The target was an HTH gntR-type domain-containing protein.

Target sequence: MSEAIKGLDGRRLYQQVADQIRALIRAGQFPPGSRLPAERELAVQLGVSRPSLREALIALEIDGSVEIRMGSGVYVCAPGEEADAPTRPLGESPSELMRARAAIESTVAQLAAARMTPDTLAQLRQALNAMGAEIDAGRKPLEQDRLFHLTIAAQTGNAVLTRIVRELFDDRHSPISAQMRVRFETPETWRVALAEHEAILEALGSGDPILAQAAMRMHLEASRERWTRD

Starting nanobody, numbered sequentially along the chain: EVQLQESGGGLVQAGGSLRLSCAASGSSFSKNSFGWYRQAPGKQREVVAVIGSSGRTVYVDSVKGRFTISRDNAKNTVYLQMNSLKPEDTAVYYCNVLNEDGFEPDEWGKGTLVTVSS

Predicted complex (target, then binder):
Amino acid sequence: MSEAIKGLDGRRLYQQVADQIRALIRAGQFPPGSRLPAERELAVQLGVSRPSLREALIALEIDGSVEIRMGSGVYVCAPGEEADAPTRPLGESPSELMRARAAIESTVAQLAAARMTPDTLAQLRQALNAMGAEIDAGRKPLEQDRLFHLTIAAQTGNAVLTRIVRELFDDRHSPISAQMRVRFETPETWRVALAEHEAILEALGSGDPILAQAAMRMHLEASRERWTRD
Amino acid sequence: EVQLQESGGGLVQAGGSLRLSCAASGSSFSKNSFGWYRQAPGKQREVVAVIGSSGRTVYVDSVKGRFTISRDNAKNTVYLQMNSLKPEDTAVYYCNVLNEDGFEPDEWGKGTLVTVSS
């Protein structure tokens, strides 16, 4: 376990790792046009987790320092080809965000299950049907996914929990999260996620809060793991 | 209060089957929900299947259709029937009671090793 506590210098871990790699590039250890070591090997060399390194590489792609070529590797870009700075901050670590969602939303699902109503189950079904329709149309069902999770949070009857869940979803629109989706999400990963949402809905409808908690945690952990696999 | 002991692991060729058992003692078995978890070398422990007190089940997608979790309240035992095994299923398998507070269980047994050869 080599990940540092989110930095004493106030920056996110993936940004610190990106800075390390950028310094090595500037020092000439990775010349322009060269291929970086494979992700697993590079993570060992830098003493960081693979999720942190992947996020660092995405940050470097956003600023134009590297180019990620799927199936081939990560290549150092030529000097002076830096992209314009993004108009928004890069955002929270997608991996840390997903872990926070798993912890918070699993408890939210447990609480909502204890208060579940036929009307809310119908609303959740409608959100899932709309999600499926978006996937079938070749689009990413981000708003439908958001609606599903927020409807569950609202069913707790706790406005603070609903606001926290909403804030977690707002972070999904950050530049780093958006680029992660471009690189790693496909219609197939969304169909797997849809099936996971069906399991959550079935658990909520069963009146078993512990099962609902488990179904939500299983979904969010599986979602996070899809980003850490090649 | 519930004490759990896993068994049934072993070496099996890809495409084969194994049945894991989780014997419980101590507390009321029928009121609890249980999960099977696995930990592959170098990876974090992950849940693969859960079963509620009502007998309803939830699976991760990677095992759905291949694994079946079940319970026998008369024998205080939870099972995991694993069919169509793949090398990726190689792991130490653990069972545990689902935490009613929403936190991961603090204590784990020794588990049972499943090795799937290609």
């Amino acid at each position: 376990m080599s990940e540092a506590i989110k930095g004493l210098d106030g920056r996110r871990l993936y940004q610190q790792v990106a800075d390390q790699i950028r310094a090595l590039i500037r020092a000439g250890q990775f010349p322009p046009g060269s291929r970086l070591p494979a992700e697993r090997e590079l993570a060992v060399q830098l003493g960081v987790s693979r999720p942190s390194l992947r996020e660092a590489l995405i940050a470097l792609e956003i600023d134009g320092s590297v180019e990620i070529r799927m199936g081939s590797g990560v290549y150092v870009c030529a000097p002076g080809e830096e992209a314009d700075a993004p108009t928004r901050p890069l955002g929270e670590s997608p991996s840390e965000l997903m872990r926070a969602r798993a912890a918070i939303e699993s408890t939210v699902a447990q609480l909502a299950a204890a208060r579940m109503t036929p009307d809310t189950l119908a609303q959740l079904r409608q959100a899932l049907n709309a999600m499926g329709a978006e996937i079938d149309a070749g689009r990413k069902p981000l708003e439908q996914d958001r609606l599903f999770h927020l409807t569950i949070a609202a069913q707790t009857g706790n406005a603070v929990l609903t606001r926290i869940v909403r804030e977690l979803f707002d972070d999904r629109h950050s530049p780093i999260s958006a680029q992660m989706r471009v690189r790693f999400e496909t219609p197939e990963t969304w169909r797997v996620a849809l099936a996971e949402h069906e399991a959550i809905l079935e658990a909520l409808g069963s009146g078993d809060p512990i099962l609902a908690q488990a179904a939500m945690r299983m979904h969010l952990e599986a979602s996070r793991e899809r980003w850490t696999r090649d | 209060e519930v004490q759990l002991q896993e068994s049934g692991g072993g070496l099996v060729q890809a495409g084969g089957s194994l049945r894991l058992s989780c014997a419980a003692s101590g507390s009321s078995f029928s009121k609890n929900s249980f999960g099977w978890y696995r930990q592959a070398p170098g990876k974090q422990r992950e849940v693969v299947a859960v079963i509620g007190s009502s007998g309803r089940t939830v699976y991760v997608d990677s095992v759905k259709g291949r694994f079946t979790i079940s319970r026998d309240n008369a024998k205080n035992t939870v099972y995991l029937q694993m069919n169509s095994l793949k090398p990726e299923d190689t792991a130490v398998y653990y069972c545990n009671v689902l935490n009613e507070d929403g936190f991961e269980p603090d204590e784990w047994g020794k588990g049972t090793l499943v090795t799937v050869s290609s």

Nothing here was measured at the bench: the structures and binding effects are all computed predictions.

We began with lysine in place of Gly52, a residue in the binder's CDR2 loop that only grazed the target's Asp208 and Leu211. The variant ranked far lower than the starting design, and no reliable pose emerged. Glycine has no side chain, so there was probably too little room here for a long, charged one.

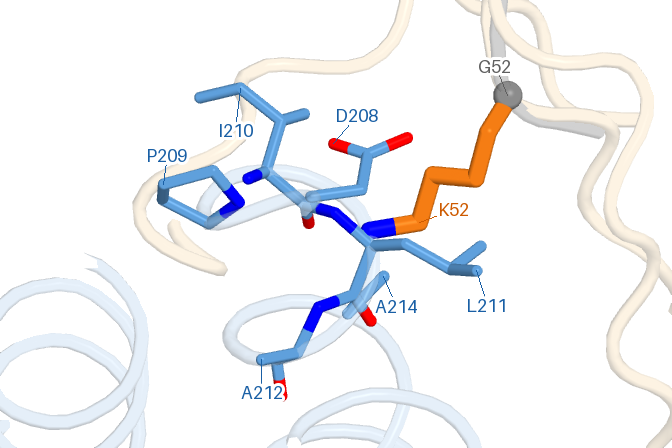
Lysine in place of Gly52, overlaid on the earlier pose near Asp208 and Leu211, with the old side chain gray, the new one orange and target residues blue. The close-ups each come from a single predicted structure, whose polar contacts are dashed; the text follows the consensus of the predictions, so the two can differ.

Next came valine in place of the same Gly52, beside the target's Asp208 and Leu211. Predicted binding was much weaker, again without a trustworthy pose. Since valine is shorter and uncharged, the likelier problem was bulk itself, or the loss of a backbone shape that glycine allows.

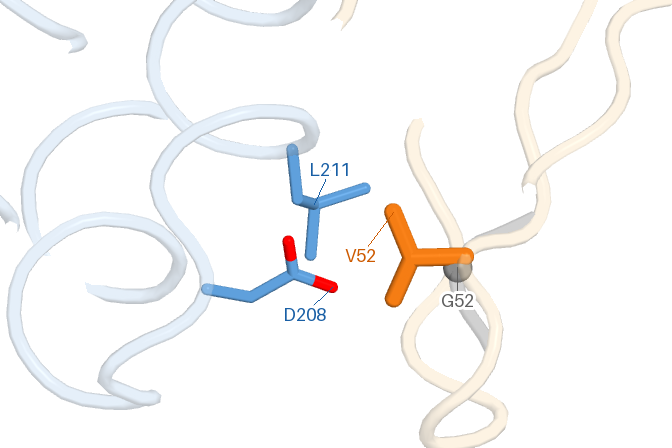
Valine in place of Gly52, overlaid on the earlier pose beside Asp208 and Leu211.

Over in CDR1, a variant put phenylalanine in place of Ser33, which lightly touched the target's Ile210. This swap was predicted to destabilize the complex severely, and the binder's placement became uncertain. A ring might seem a good partner for isoleucine, but the space presumably suited something small and polar.

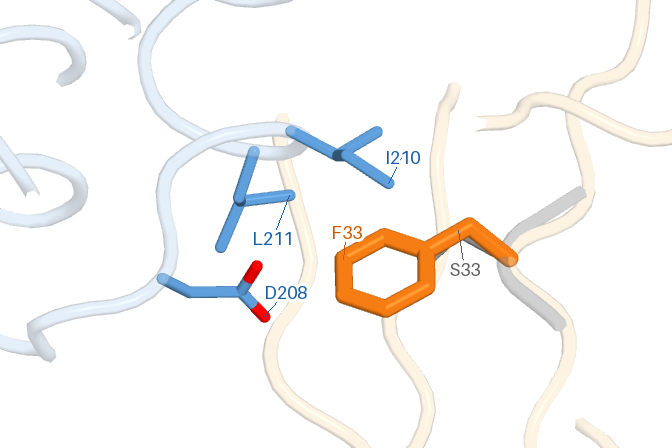
Phenylalanine in place of Ser33, with the target's Asp208, Ile210 and Leu211.

Back in CDR2, we had valine in place of Arg56, which rested against the target's Ser206. The variant ranked higher and became the running best. Valine packed against the target's Glu202 and Leu211, and the binder's Ser53 gained a backbone hydrogen bond to Asp208. A compact hydrophobic side chain may have let the loop settle more closely onto the target.

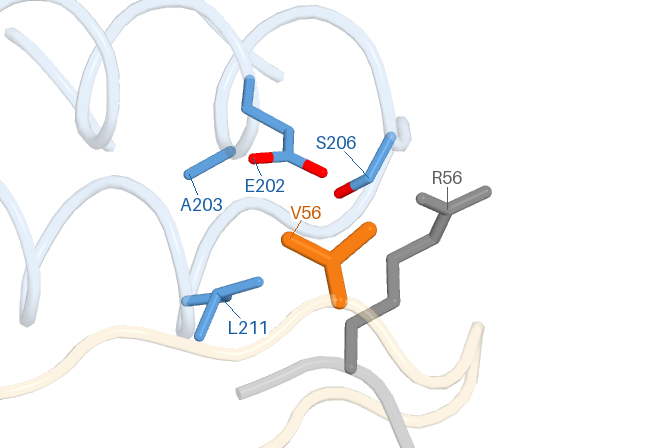
Valine in place of Arg56, among the target's Glu202, Ser206 and Leu211.

With Val56 carried forward, the next swap was tyrosine in place of Phe103, a CDR3 residue that brushed the target's Gln213 and Arg217. The ranking hardly moved, so phenylalanine stayed. Tyrosine did lie against Arg217, as aromatic rings often do with arginine, but that brought no evident advantage.

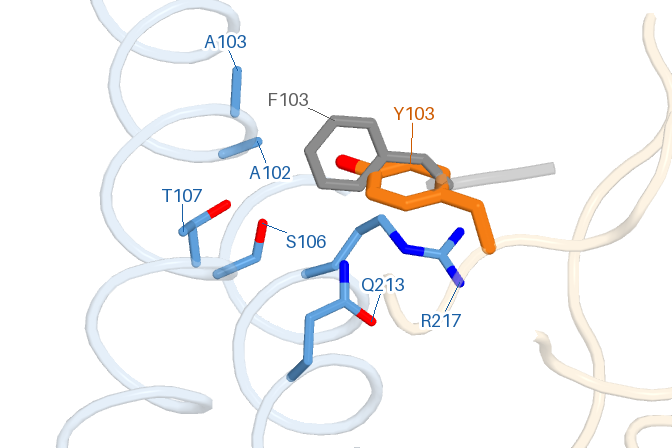
Tyrosine in place of Phe103, near the target's Gln213 and Arg217.

Then came threonine in place of Ser53, the CDR2 residue with that backbone hydrogen bond to the target's Asp208. Predicted binding was stronger, making this the new running best. The same bond persisted, so the contacts did not explain the gain. Threonine's branched side chain may have steadied the loop.

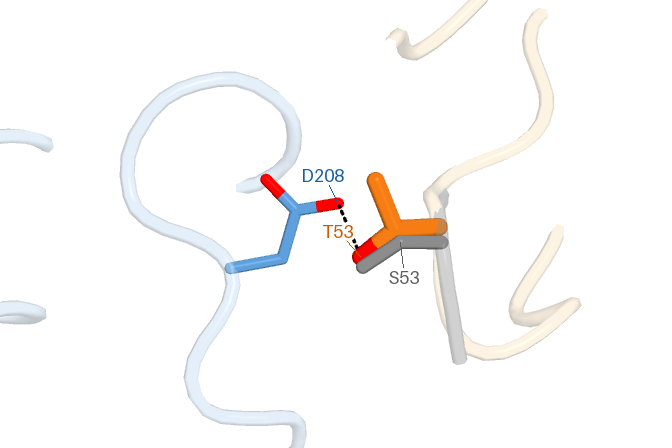
Threonine in place of Ser53, beside the target's Asp208.

On that background, we had isoleucine in place of Asp101, a CDR3 residue that just reached the target's Gln213. This variant ranked lower and was dropped. Isoleucine found no lasting contact, and its neighbors lost backbone hydrogen bonds: Glu100 to the target's Gln110, and Gly102 to Gln213 and Arg217. A branched hydrophobic residue probably distorted this stretch of the loop.

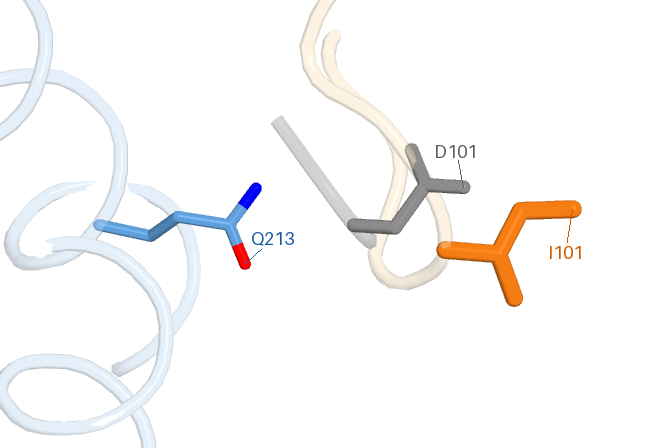
Isoleucine in place of Asp101, near the target's Gln213.

Another variant put asparagine in place of Asp101, at the same faint contact with the target's Gln213. The swap was predicted to stabilize the complex, and it joined Val56 and Thr53 in the running best. Asparagine still only grazed Gln213, and the binder's Glu100 lost its backbone bond to Gln110, so the contacts offered no explanation. Perhaps it helped to shed a negative charge while keeping aspartate's shape.

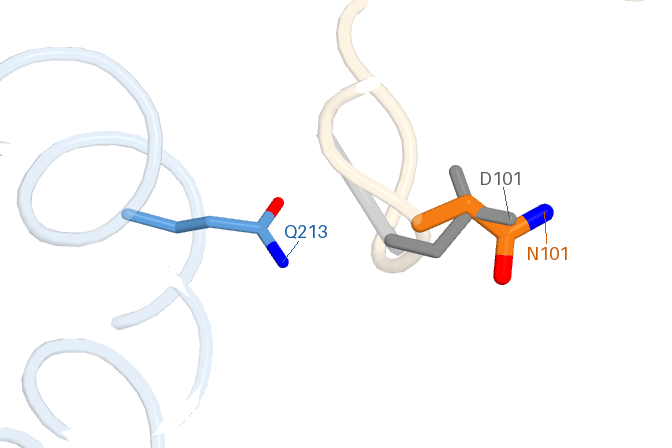
Asparagine in place of Asp101, near the target's Gln213.

In CDR2 again, we had aspartate in place of Ser54, which skimmed the target's Ser206. Predicted binding was far weaker, and serine was kept. Aspartate made the same light contact, which left the drop unexplained. One possibility is repulsion, since this loop lay close to the target's acidic Glu202 and Asp208.

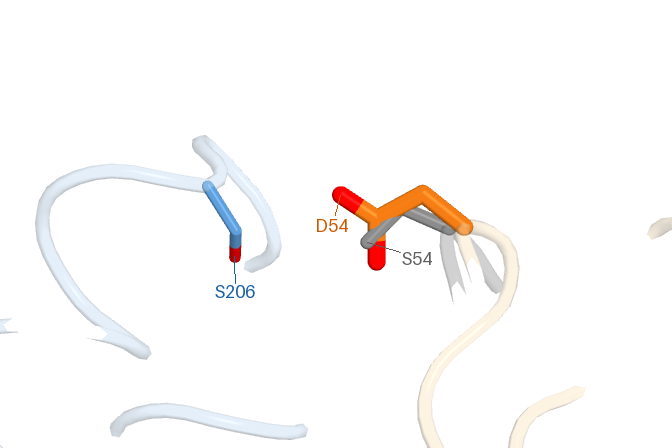
Aspartate in place of Ser54, beside the target's Ser206.

The next variant had threonine in place of Asn99, a CDR3 residue by then only loosely in touch with the target's Ile210 and Gln213. It ranked level with the running best and was not adopted. Threonine kept those slight contacts, while the binder's Glu100 gained packing against Ile210. Either small, neutral, polar residue seemed to serve.

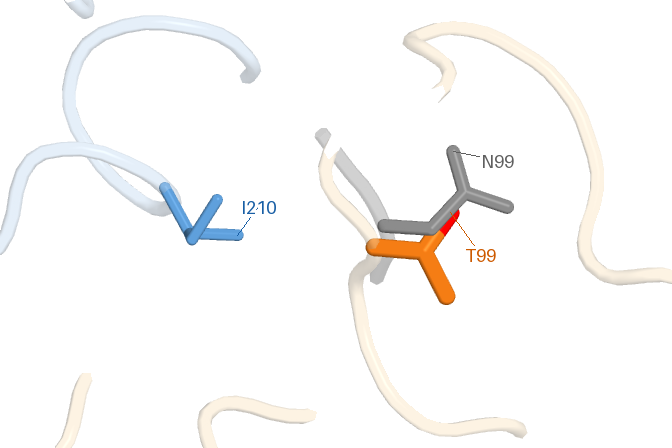
Threonine in place of Asn99, near the target's Ile210.

Further along CDR3 came tryptophan in place of Phe103, whose ring now sat against the target's Arg217. Predicted binding was essentially unchanged, and phenylalanine remained. The larger ring reached Ala214 as well as Arg217, so there was room for it, but covering more of this surface apparently added little.

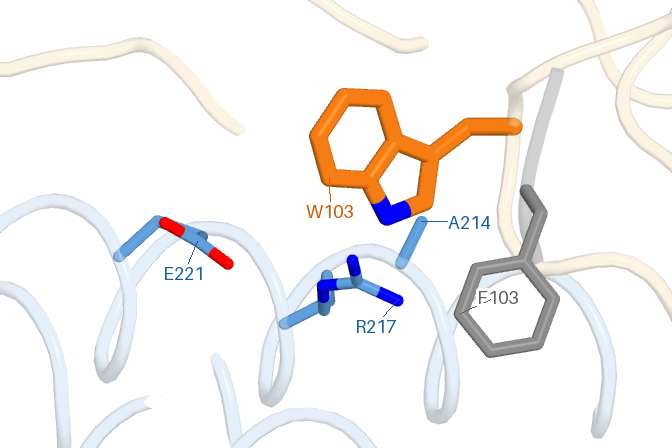
Tryptophan in place of Phe103, near the target's Ala214 and Arg217, with the old binder overlaid on the new pose.

We then had tyrosine in place of Asn101, which made only glancing contact with the target's Gln213. The variant ranked neither clearly higher nor lower, so asparagine stayed. Tyrosine also just grazed Gln213. That a large ring was tolerated suggests isoleucine's trouble here came from its branching near the backbone or its lack of polarity, rather than size.

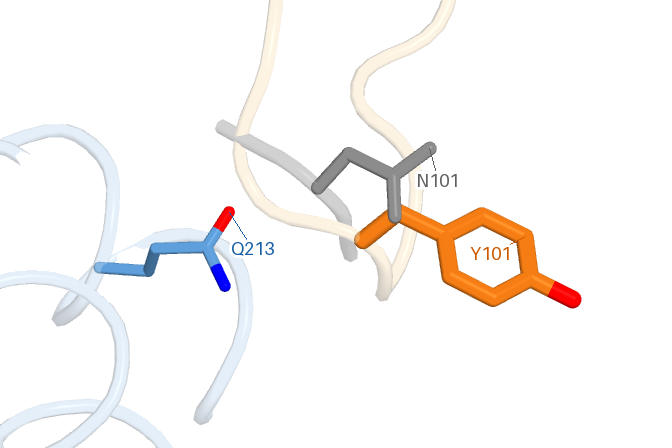
Tyrosine in place of Asn101, near the target's Gln213.

Another swap put isoleucine in place of Val56, which in the running best nestled against the target's Glu202, Ser206 and Leu211. The predicted stability of the complex stayed about the same, and valine was retained. Isoleucine met those same residues, while the binder's Val50 lost its packing on Leu211. Valine probably filled the useful space already.

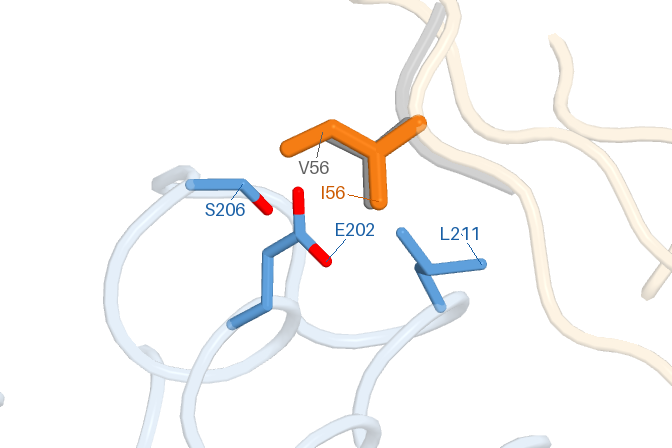
Isoleucine in place of Val56, among the target's Glu202, Ser206 and Leu211.

Next was aspartate in place of Asn99, at its light contact with the target's Ile210 and Gln213. This one ranked far below the running best. The faint contacts survived, but the binder shifted on the target. Because aspartate resembles asparagine in shape and neutral threonine was tolerated, the likely cause was charge, perhaps poorly accommodated near the hydrophobic Ile210.

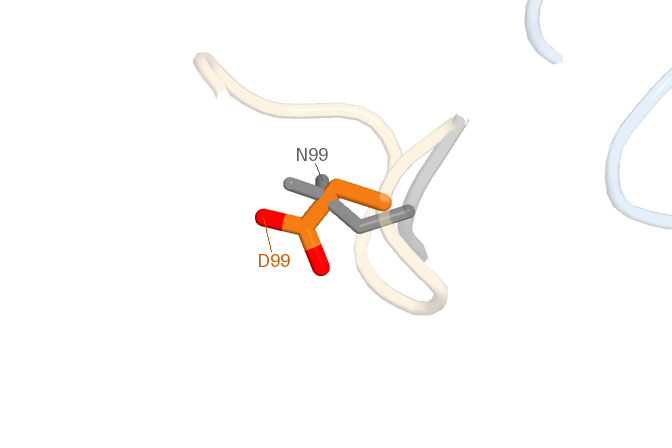
Aspartate in place of Asn99, with no target residue close enough to be drawn.

Then we had threonine in place of Phe103, removing the ring that leaned on the target's Arg217. Predicted binding held roughly steady, and the swap was not taken forward. Threonine made no persistent contact, and the binder's Val50 lost its packing on Ala214. Meanwhile, Glu100 regained its backbone bond to Gln110 and packed against Ile210. These changes may have offset one another, and the ring appeared dispensable.

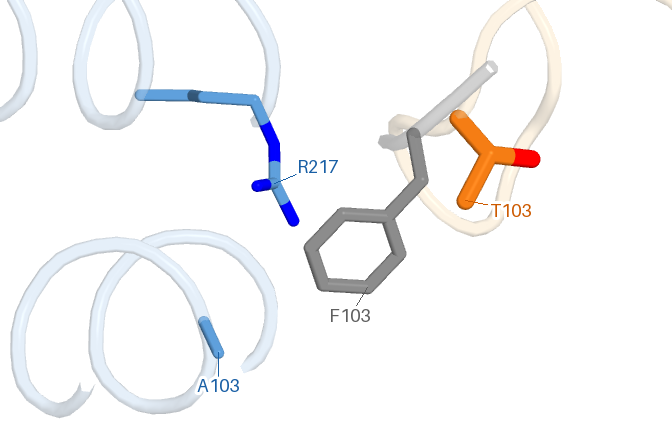
Threonine in place of Phe103, with the target's Ala103 and Arg217.

Returning to CDR2, we had proline in place of Gly52, still just touching the target's Asp208 and Leu211. The swap was predicted to destabilize the complex greatly, and it yielded no dependable pose. Proline adds bulk and restricts the backbone, so, as with lysine and valine, the loop probably missed glycine's small size or flexibility.

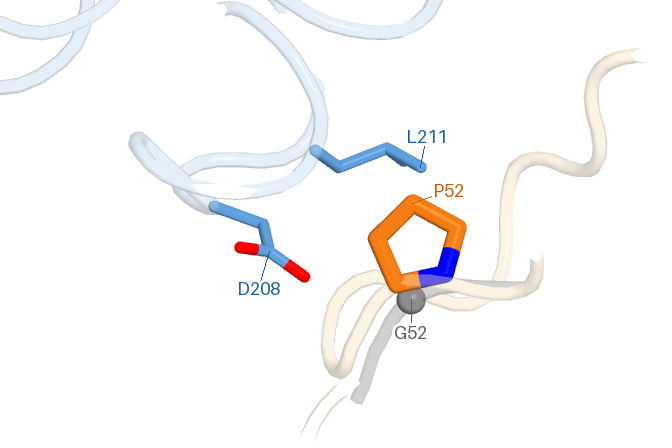
Proline in place of Gly52, overlaid on the earlier pose beside Asp208 and Leu211.

The best design overall therefore carried threonine in place of Ser53, valine in place of Arg56 and asparagine in place of Asp101. It ranked far higher than the start, and its interface was predicted with confidence.

Its sequence was: EVQLQESGGGLVQAGGSLRLSCAASGSSFSKNSFGWYRQAPGKQREVVAVIGTSGVTVYVDSVKGRFTISRDNAKNTVYLQMNSLKPEDTAVYYCNVLNENGFEPDEWGKGTLVTVSS

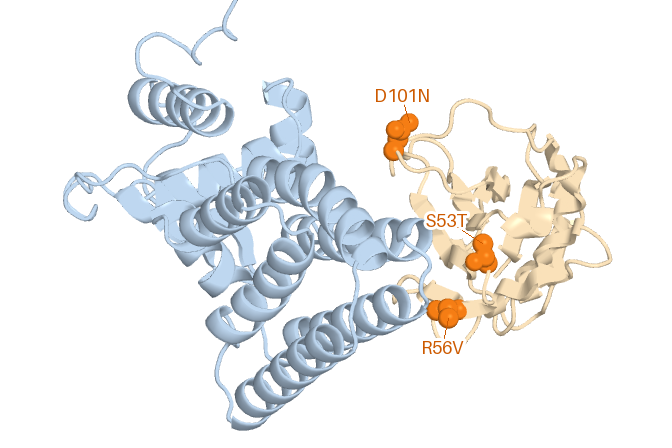
The whole final complex, with the target pale blue, the binder pale orange and the changed side chains as orange spheres.

So what did this target want? The predictions favored compact hydrophobic side chains against its helices. The binder's Val56 covered Glu202, Ser206 and Leu211, and isoleucine served equally well. Val47, Val50 and Val58 converged on the target's Met218, with Val50 also reaching Leu211 and Ala214, while Leu98 met Ile210, although those binder positions were never varied.

Around the target's Asp208, the predictions favored small residues: glycine at binder position 52, serine at 33 and 54, and threonine at 53, with Ser33 and Thr53 hydrogen bonding to that aspartate. In CDR3, Glu100 and Gly102 held the target's Gln213 through backbone hydrogen bonds, and neutral side chains with a polar group were preferred at 99 and 101. Position 103 accepted every replacement tried.

The swaps to avoid, on these predictions, were replacements for Gly52, a bulky ring at 33, isoleucine at 101, and negative charge at 54 or 99, where even residues that scarcely touched the target mattered greatly.